A binder for this site on the Mth938-like domain-containing protein has to handle two kinds of chemistry. Leucines, glycines, a proline and a tryptophan form a largely nonpolar surface, while close by, aspartates and arginines mix opposite charges that are costly to bury without partners.

Target sequence: MRLTEITYDSAQPVEGYGPGYFRIGGEVLEGACLISPWGAGPWGGLEDMAGPLALIDRIDVLFVGMGADVAHVPQAFRAALEEAGIGVEAMSSPAACRTYNVLLSEGRRVAIALLPV

Starting antibody Fv: VH: QVQLVQSGAEVKKPGASVKVSCKGSGYDFTYHFTHWVRQAPGQRLEWIGEILSWLNIIKYNQKFKGRVTLTVDISASTAYMELSSLRSEDTAVYYCAREDGKLGVDIWGQGTLVTVSS VL: DVVMTQSPLSLPVTPGEPASISCRSSQSLLNINGHNRLNWYLQKPGQSPQLLIYGASNRASGVPDRFSGSGSGTDFTLKISRVEAEDVGVYYCMQSLELPFTFGQGTKVEIK

Modelled complex:
Amino acid sequence: MRLTEITYDSAQPVEGYGPGYFRIGGEVLEGACLISPWGAGPWGGLEDMAGPLALIDRIDVLFVGMGADVAHVPQAFRAALEEAGIGVEAMSSPAACRTYNVLLSEGRRVAIALLPV
Amino acid sequence: QVQLVQSGAEVKKPGASVKVSCKGSGYDFTYHFTHWVRQAPGQRLEWIGEILSWLNIIKYNQKFKGRVTLTVDISASTAYMELSSLRSEDTAVYYCAREDGKLGVDIWGQGTLVTVSS
Amino acid sequence: DVVMTQSPLSLPVTPGEPASISCRSSQSLLNINGHNRLNWYLQKPGQSPQLLIYGASNRASGVPDRFSGSGSGTDFTLKISRVEAEDVGVYYCMQSLELPFTFGQGTKVEIK
Repeated sequence: MRLTEITYDSAQPVEGYGPGYFRIGGEVLEGACLISPWGAGPWGGLEDMAGPLALIDRIDVLFVGMGADVAHVPQAFRAALEEAGIGVEAMSSPAACRTYNVLLSEGRRVAIALLPV
Repeated sequence: QVQLVQSGAEVKKPGASVKVSCKGSGYDFTYHFTHWVRQAPGQRLEWIGEILSWLNIIKYNQKFKGRVTLTVDISASTAYMELSSLRSEDTAVYYCAREDGKLGVDIWGQGTLVTVSS
Repeated sequence: DVVMTQSPLSLPVTPGEPASISCRSSQSLLNINGHNRLNWYLQKPGQSPQLLIYGASNRASGVPDRFSGSGSGTDFTLKISRVEAEDVGVYYCMQSLELPFTFGQGTKVEIK
């Protein structure tokens, strides 16, 4: 089993969030978004498995922020990603941001897919 | 059907730059890595870099860092590779290729011959 | 960089006979979930590479079942159970576990 820690040249932590938005790298992302150590962009929400699957072999775990509170991730979403080798962990969106920032600072191969609060 | 169509062959002098285009069709260009790979005569295939416009991810083979620039025109579903300070050893066929999340690098363009000669 | 080594580099075959190509990597190609990040490509004369096998052992859509891939970790094999005239070309293995992606030297298969 291979566990990789990598150094990120320009990775930016999540700097903040509020109703309907997240702040990263001095920019505001409105609505659902995916944030990775290499860049961030809009995400189509829990029906959008194709977006996260673009990161196969670049991340080991995707944290899914379910909005203000934790909620279950649809089985189809989890199954598609886990079959491809991406672990899926659901939590509230604020928790996902905090978890991501910690793991990013440790060089872990992680991303977050966020529903807004 | 998924297809990548590249720009035509180029002849350049040492020290010049070349910009090769790669137009994707039949898929959502925004959400797939586009890779660039070259093949010099008699040599193995060599990865140049990758770009994913959705997340603004760009990575280069360190061998080419400083001389290669990858860009995308999302509205035209077209990726570009620009290689500067050309040398004779840059003579090669340059390919773009799409990455699929399951298959990996699966669909390749037809290739663009770049010839560098004085 | 991960070094990919193919053997043989040249493989003349008689039509209808089997062919076997070896690919060895300088480090394991298993990702954290146990998937081998190794693909096989065929570049027919005058054409761009085409995907044959992904994940070491899975045939891409439209690839005849005479092609099979096997192996894990550092040692991989592509087999053609009965070579046909249309199978001539250069075969490459490629690792996609780490950047830069790297290719084997190629194995030229030709009809003898």

All structures and binding changes described here are a computational model's predictions, not observations. Numbering runs sequentially along each chain. Binder residues are labelled heavy or light, and all others belong to the target. Each round is compared with the reference, the best design so far.

## Round 1: heavy 31, light 97

With heavy Tyr31 to Asp and light Leu97 to Phe, the variant is predicted to perform far worse than the reference. The tyrosine only grazes target Pro42 and Ala54, and the leucine has no steady partner. The variant cannot be placed reliably, so contacts do not explain the loss.

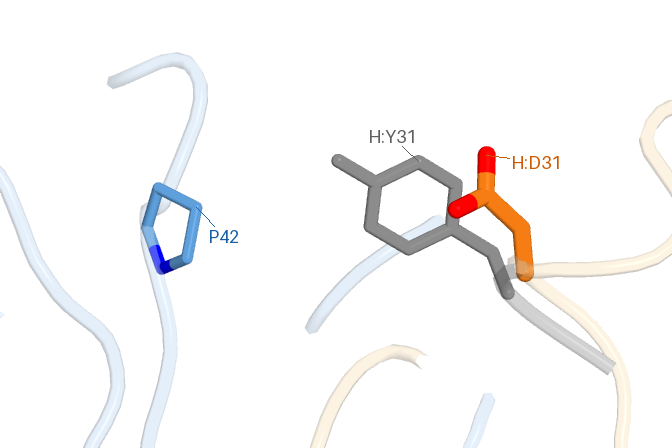
Heavy Tyr31 to Asp near target Pro42, with the old side chain gray, the new one orange and the target blue. Dashes in these pictures mark polar contacts in a single prediction; the discussion ignores those that don't recur across predictions.

## Round 2: heavy 33, light 37

The variant with heavy Phe33 to Arg and light Arg37 to Tyr, modelled with the target, seems a much weaker binder. Originally, the phenylalanine rests against target Arg58 and the arginine forms a salt bridge with Asp57. No dependable pose emerges, perhaps because one change brings like charges together while the other removes a charge pair.

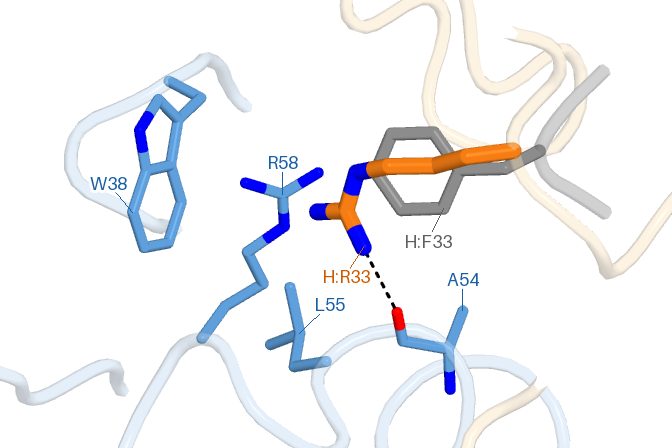
Heavy Phe33 to Arg, with target Trp38, Ala54, Leu55 and Arg58.

## Round 3: light 35

Next is light His35 to Tyr. This binder is predicted to bind about as strongly as the reference. The histidine skims target residues 83 to 85, whereas tyrosine packs against Ala84 and Gly85 and hydrogen-bonds to the Glu82 backbone. Light Asn33 and light Arg37 lose packing, possibly cancelling the gain, and the change is not kept.

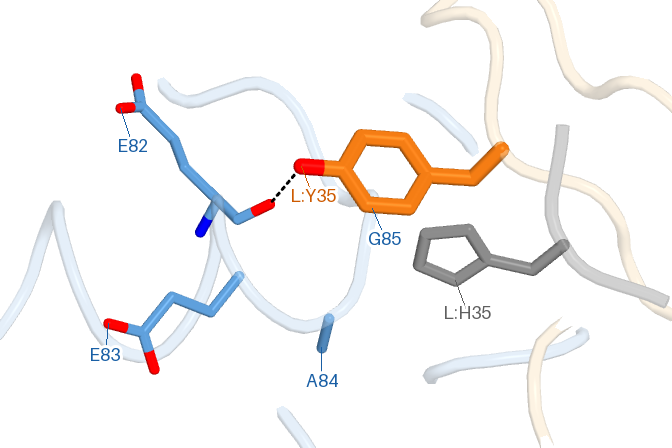
Light His35 to Tyr beside target Glu82 through Gly85.

## Round 4: heavy 31

Against the target, the heavy Tyr31 to Trp variant is predicted to perform far worse than the reference. The tyrosine's marginal contact gives way to an uncertain pose. The larger ring may fit poorly, but no contacts establish this.

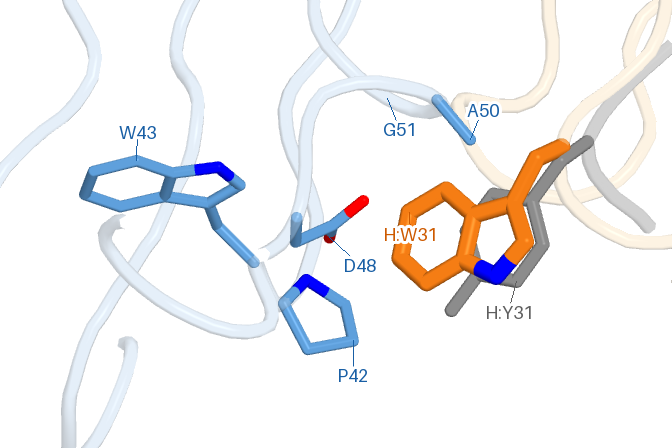
Heavy Tyr31 to Trp near target Pro42, Trp43 and Asp48.

## Round 5: heavy 50 and 55

Modelled with heavy Glu50 to Tyr and heavy Leu55 to Glu, the antibody seems a much weaker binder. In the reference, the glutamate pairs with target Arg58, and the leucine lies against target Leu34, Gly39, Ala40 and Leu55. The variant has no reliable pose. Either losing a salt bridge or forcing charge onto a nonpolar patch could be responsible.

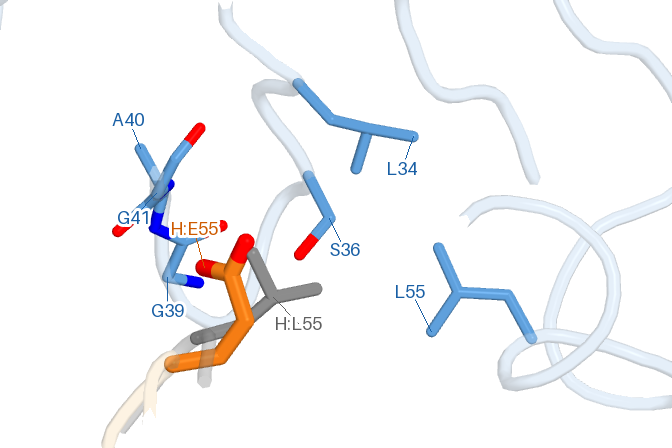
Heavy Leu55 to Glu, laid onto the earlier design's pose, with target Leu34, Ala40 and Leu55.

## Round 6: heavy 53 and 99

Now take heavy Ser53 to Ala with heavy Glu99 to Asn. This binder is predicted to bind far more strongly than the reference. Heavy 99 trades a salt bridge with target Arg58 for a hydrogen bond to Asp57, while heavy 53, previously without a steady contact, brushes Leu3.

The pose shifts: heavy Phe33 reaches target Leu55, light Asn31 bonds to Asp60, and light Arg37 loses its salt bridge with Asp57. Removing a negative charge near Asp57 may help, although neither change is tested alone. Both are carried forward.

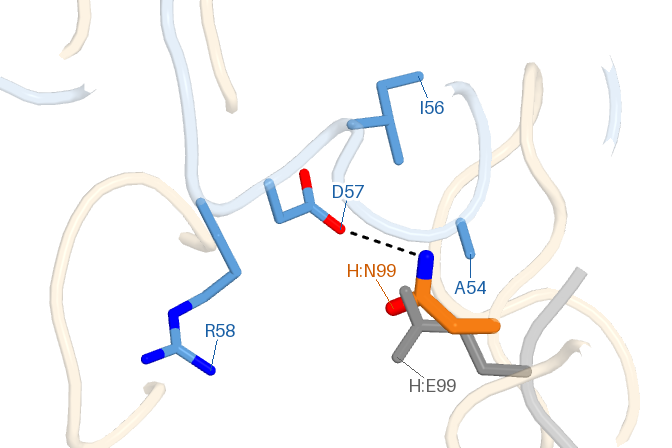
Heavy Glu99 to Asn beside target Asp57 and Arg58.

## Round 7: heavy 55 and 56

With heavy Leu55 to Ile and heavy Asn56 to Asp, predicted performance is far worse than the reference's. Isoleucine keeps target Gly39 through Gly41 but loses target Leu34 and Leu55, suggesting that the position of its branch matters. Heavy 56 makes only glancing contacts before and after, though its new charge may also contribute.

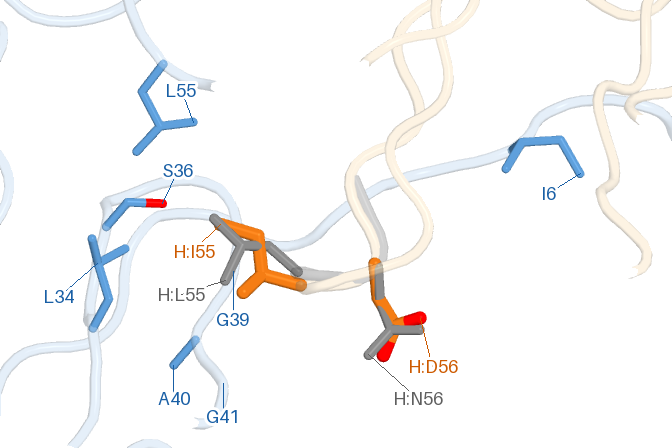
Heavy Leu55 to Ile and heavy Asn56 to Asp, with target Ile6, Leu34 and Leu55.

## Round 8: heavy 31

The heavy Tyr31 to Arg variant, modelled in complex, is seemingly a stronger binder. Where tyrosine merely grazes target Ala54, arginine forms a salt bridge with Asp48. A long, positive side chain plausibly suits this acidic neighbour as aspartate and tryptophan would not. Elsewhere, heavy Leu55 gains a backbone hydrogen bond with Ala40, heavy Asn56 meets Ile6, and light Phe101 meets Arg58. This becomes the reference.

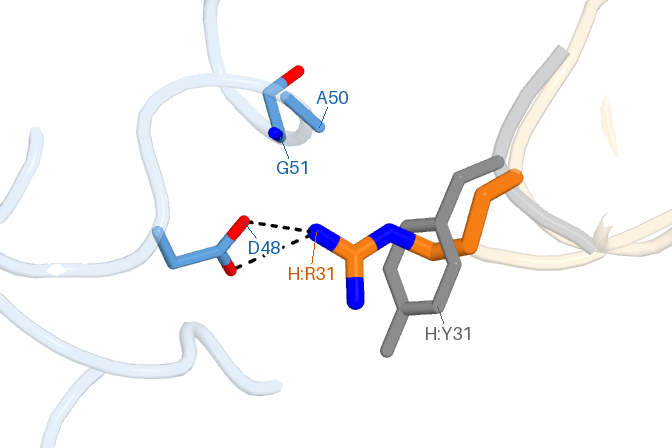
Heavy Tyr31 to Arg with target Asp48, Ala50 and Gly51.

## Round 9: heavy 50, light 96

Consider heavy Glu50 to Tyr with light Ser96 to Pro. This binder is expected to bind far more weakly than the reference. Tyrosine packs and hydrogen-bonds with target Arg58, which the glutamate now scarcely reaches. Proline stays against Asp57 but loses serine's hydrogen bond, and heavy Lys59 leaves Tyr8 and Trp38. These losses may outweigh the gains.

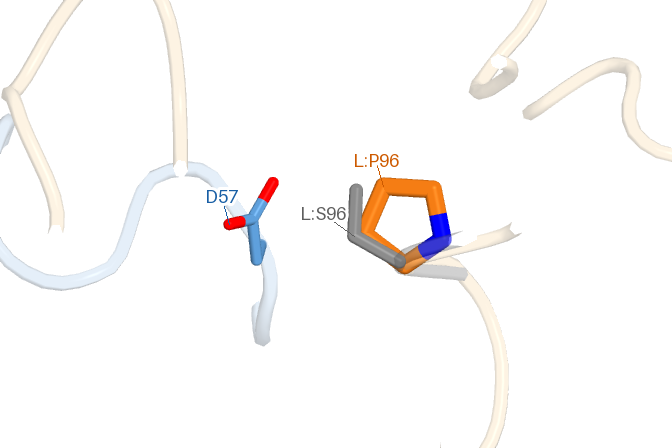
Light Ser96 to Pro beside target Asp57.

## Round 10: heavy 55 and 59

The variant with heavy Leu55 to Trp and heavy Lys59 to Met is computed to perform worse than the reference. Tryptophan reaches target Gly51 and the Pro42 backbone but gives up target Gly39, Leu55 and the Ala40 hydrogen bond. Neighbouring heavy Trp54 loses Leu34, which suggests crowding. Methionine retains Trp38 but not Tyr8.

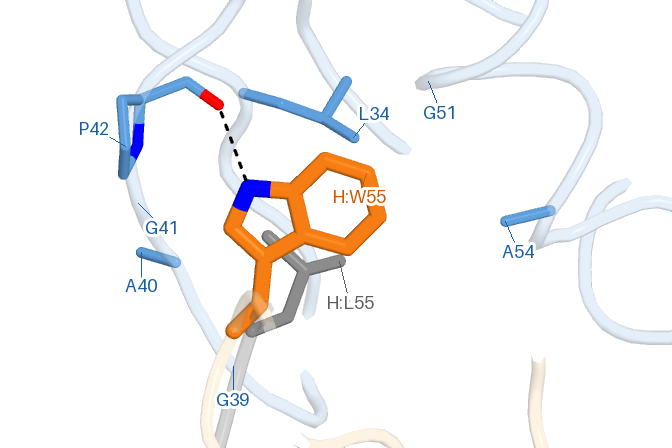
Heavy Leu55 to Trp among target Leu34, Ala40, Pro42 and Gly51.

## Round 11: heavy 31, light 37

Modelled with heavy Arg31 to Asn and light Arg37 to Gln, the antibody appears a much weaker binder. Asparagine forfeits the salt bridge with target Asp48. Glutamine exchanges hydrogen bonds to the Ile56 and Ala84 backbones for bonds to Asp57 and Arg109, while heavy Asn99 loses its own bond to Asp57. Either change could be costly.

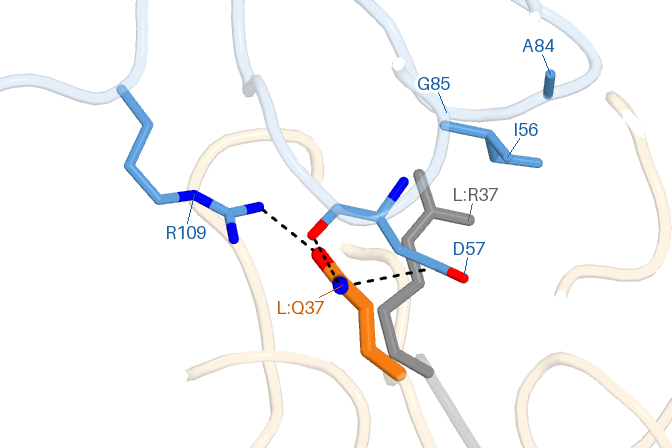
Light Arg37 to Gln with target Ile56, Asp57, Ala84 and Arg109.

## Round 12: heavy 56

Here the change is heavy Asn56 to Ile. Predicted binding is about as strong as that of the reference, which stays. Packing against target Ile6 gives way to faint contact with Thr7 and Trp38, so the Ile6 contact seems dispensable.

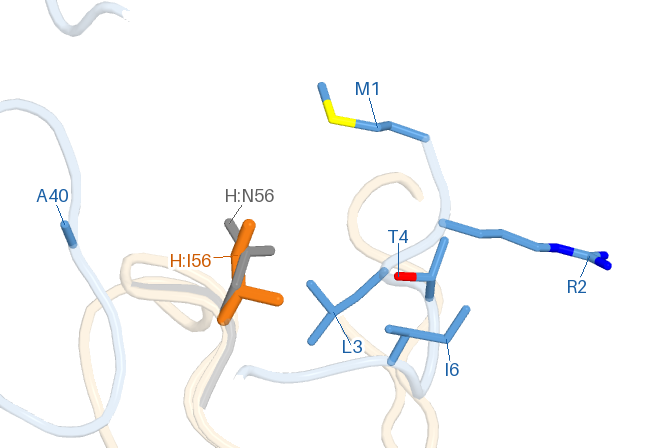
Heavy Asn56 to Ile near target Leu3, Ile6 and Ala40.

## Round 13: heavy 54, light 31

With heavy Trp54 to Phe and light Asn31 to Ser, the variant is predicted to perform far worse than the reference. Phenylalanine keeps target Leu34 and Gly51 but, being smaller and lacking the indole NH, loses both packing and hydrogen bonding with Pro42. The shorter serine drops hydrogen bonds to Asp60 and the Gly85 backbone. Their separate costs are unknown.

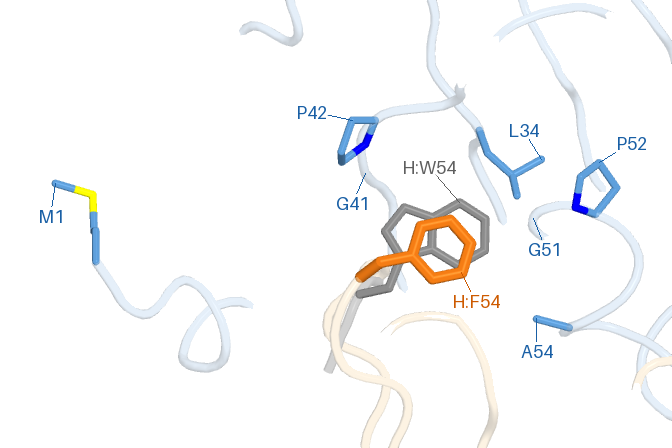
Heavy Trp54 to Phe with target Leu34, Pro42 and Gly51.

## Round 14: heavy 55 and 101

The variant with heavy Leu55 to Tyr and heavy Gly101 to Leu is, as modelled, seemingly a weaker binder. Tyrosine bonds to the target Gly51 backbone but loses target Gly39 and Leu55, while heavy Trp54 loses Leu34 and Gly51. Crowding may again outweigh the gains, including the new leucine's packing against Ala50, Leu53 and Ala54, where glycine offers little.

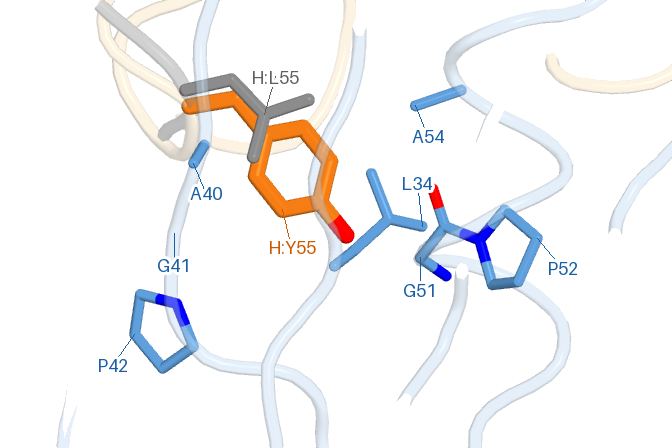
Heavy Leu55 to Tyr among target Leu34, Ala40 and Gly51.

## Round 15: heavy 101, light 97

Take heavy Gly101 to Trp with light Leu97 to Met. This binder is predicted to bind more weakly than the reference. Tryptophan adds packing against target Ala50, Leu53 and Ala54, and methionine leans on Arg109 while keeping the backbone bond to it. However, hydrogen bonds from heavy Leu55 to Ala40 and heavy Asn99 to Asp57 disappear, so added bulk may disturb the fit elsewhere.

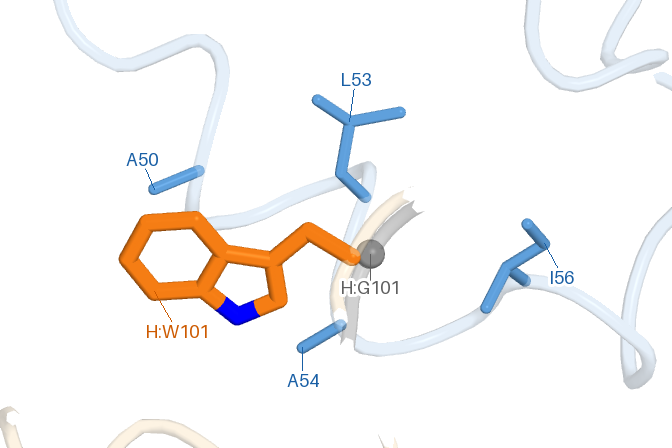
Heavy Gly101 to Trp with target Ala50, Leu53, Ala54 and Ile56.

## Round 16: light 35 and 101

Against the target, light His35 to Tyr with light Phe101 to Asp is predicted to perform better than the reference. Tyrosine extends the packing from target Gly85 to include Ala84. Aspartate replaces ring contacts with Asp57 and Arg58 by a salt bridge to Arg58, although heavy Lys59 now sits near that like-charged arginine.

The tyrosine alone makes little difference in round 3, which points toward the aspartate, but that comparison uses an earlier reference. Both changes are kept.

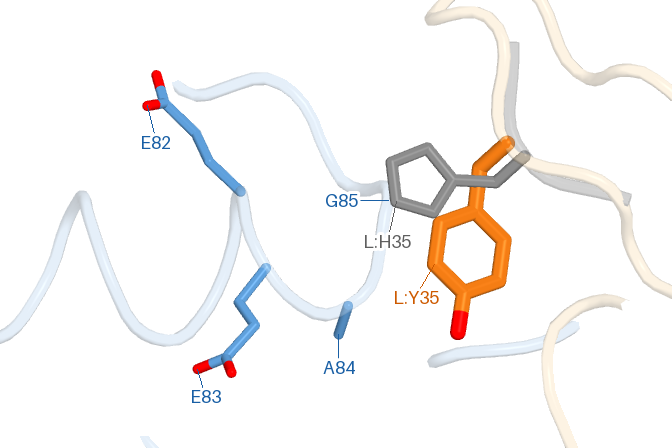
Light His35 to Tyr with target Glu82, Glu83, Ala84 and Gly85.

## Round 17: light 32

The light Ile32 to Leu variant, modelled in complex, seems no different as a binder. Both isomers rest against target Asp60, so branching apparently matters little here. The reference stays.

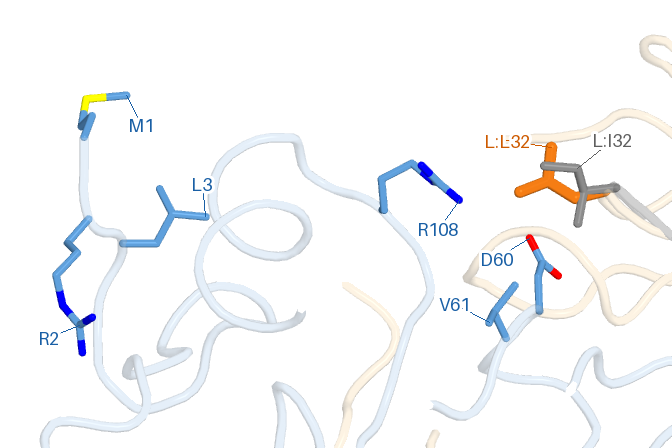
Light Ile32 to Leu near target Met1, Asp60 and Val61.

## What the target wants

The best design comes from round 16 and is predicted to bind far better than the start, with a confidently modelled interface. It carries heavy Tyr31 to Arg, Ser53 to Ala and Glu99 to Asn, plus light His35 to Tyr and Phe101 to Asp.

Final sequence: VH: QVQLVQSGAEVKKPGASVKVSCKGSGYDFTRHFTHWVRQAPGQRLEWIGEILAWLNIIKYNQKFKGRVTLTVDISASTAYMELSSLRSEDTAVYYCARNDGKLGVDIWGQGTLVTVSS VL: DVVMTQSPLSLPVTPGEPASISCRSSQSLLNINGYNRLNWYLQKPGQSPQLLIYGASNRASGVPDRFSGSGSGTDFTLKISRVEAEDVGVYYCMQSLELPDTFGQGTKVEIK

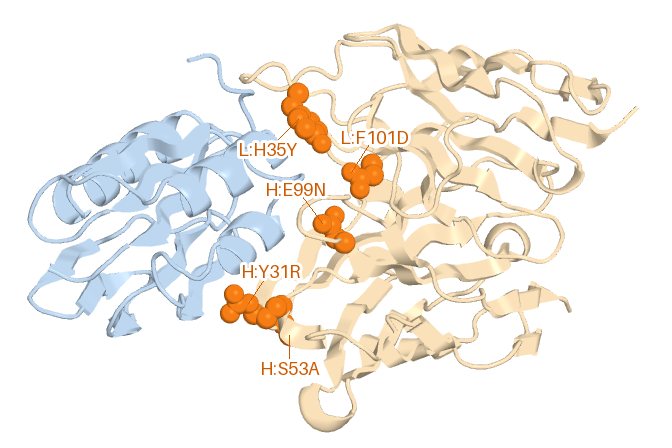
The final complex, with the target pale blue, the binder pale orange and the changed side chains as orange spheres.

On the nonpolar surface around target Leu34, the predictions favor tryptophan at heavy 54 and leucine at heavy 55. They favor complementary charges nearby: heavy Arg31 for target Asp48, and heavy Glu50 and light Asp101 for Arg58. At Asp57 and Asp60, they favor neutral hydrogen-bond donors, namely heavy Asn99, light Ser96 and light Asn31, with light Arg37 holding the target backbone.

The predictions discourage tryptophan at heavy 31 and, on evidence from paired changes only, bulk at heavy 101 and charged, aromatic or beta-branched residues at heavy 55. New contacts seem to be worth little when they displace those already carrying the interface.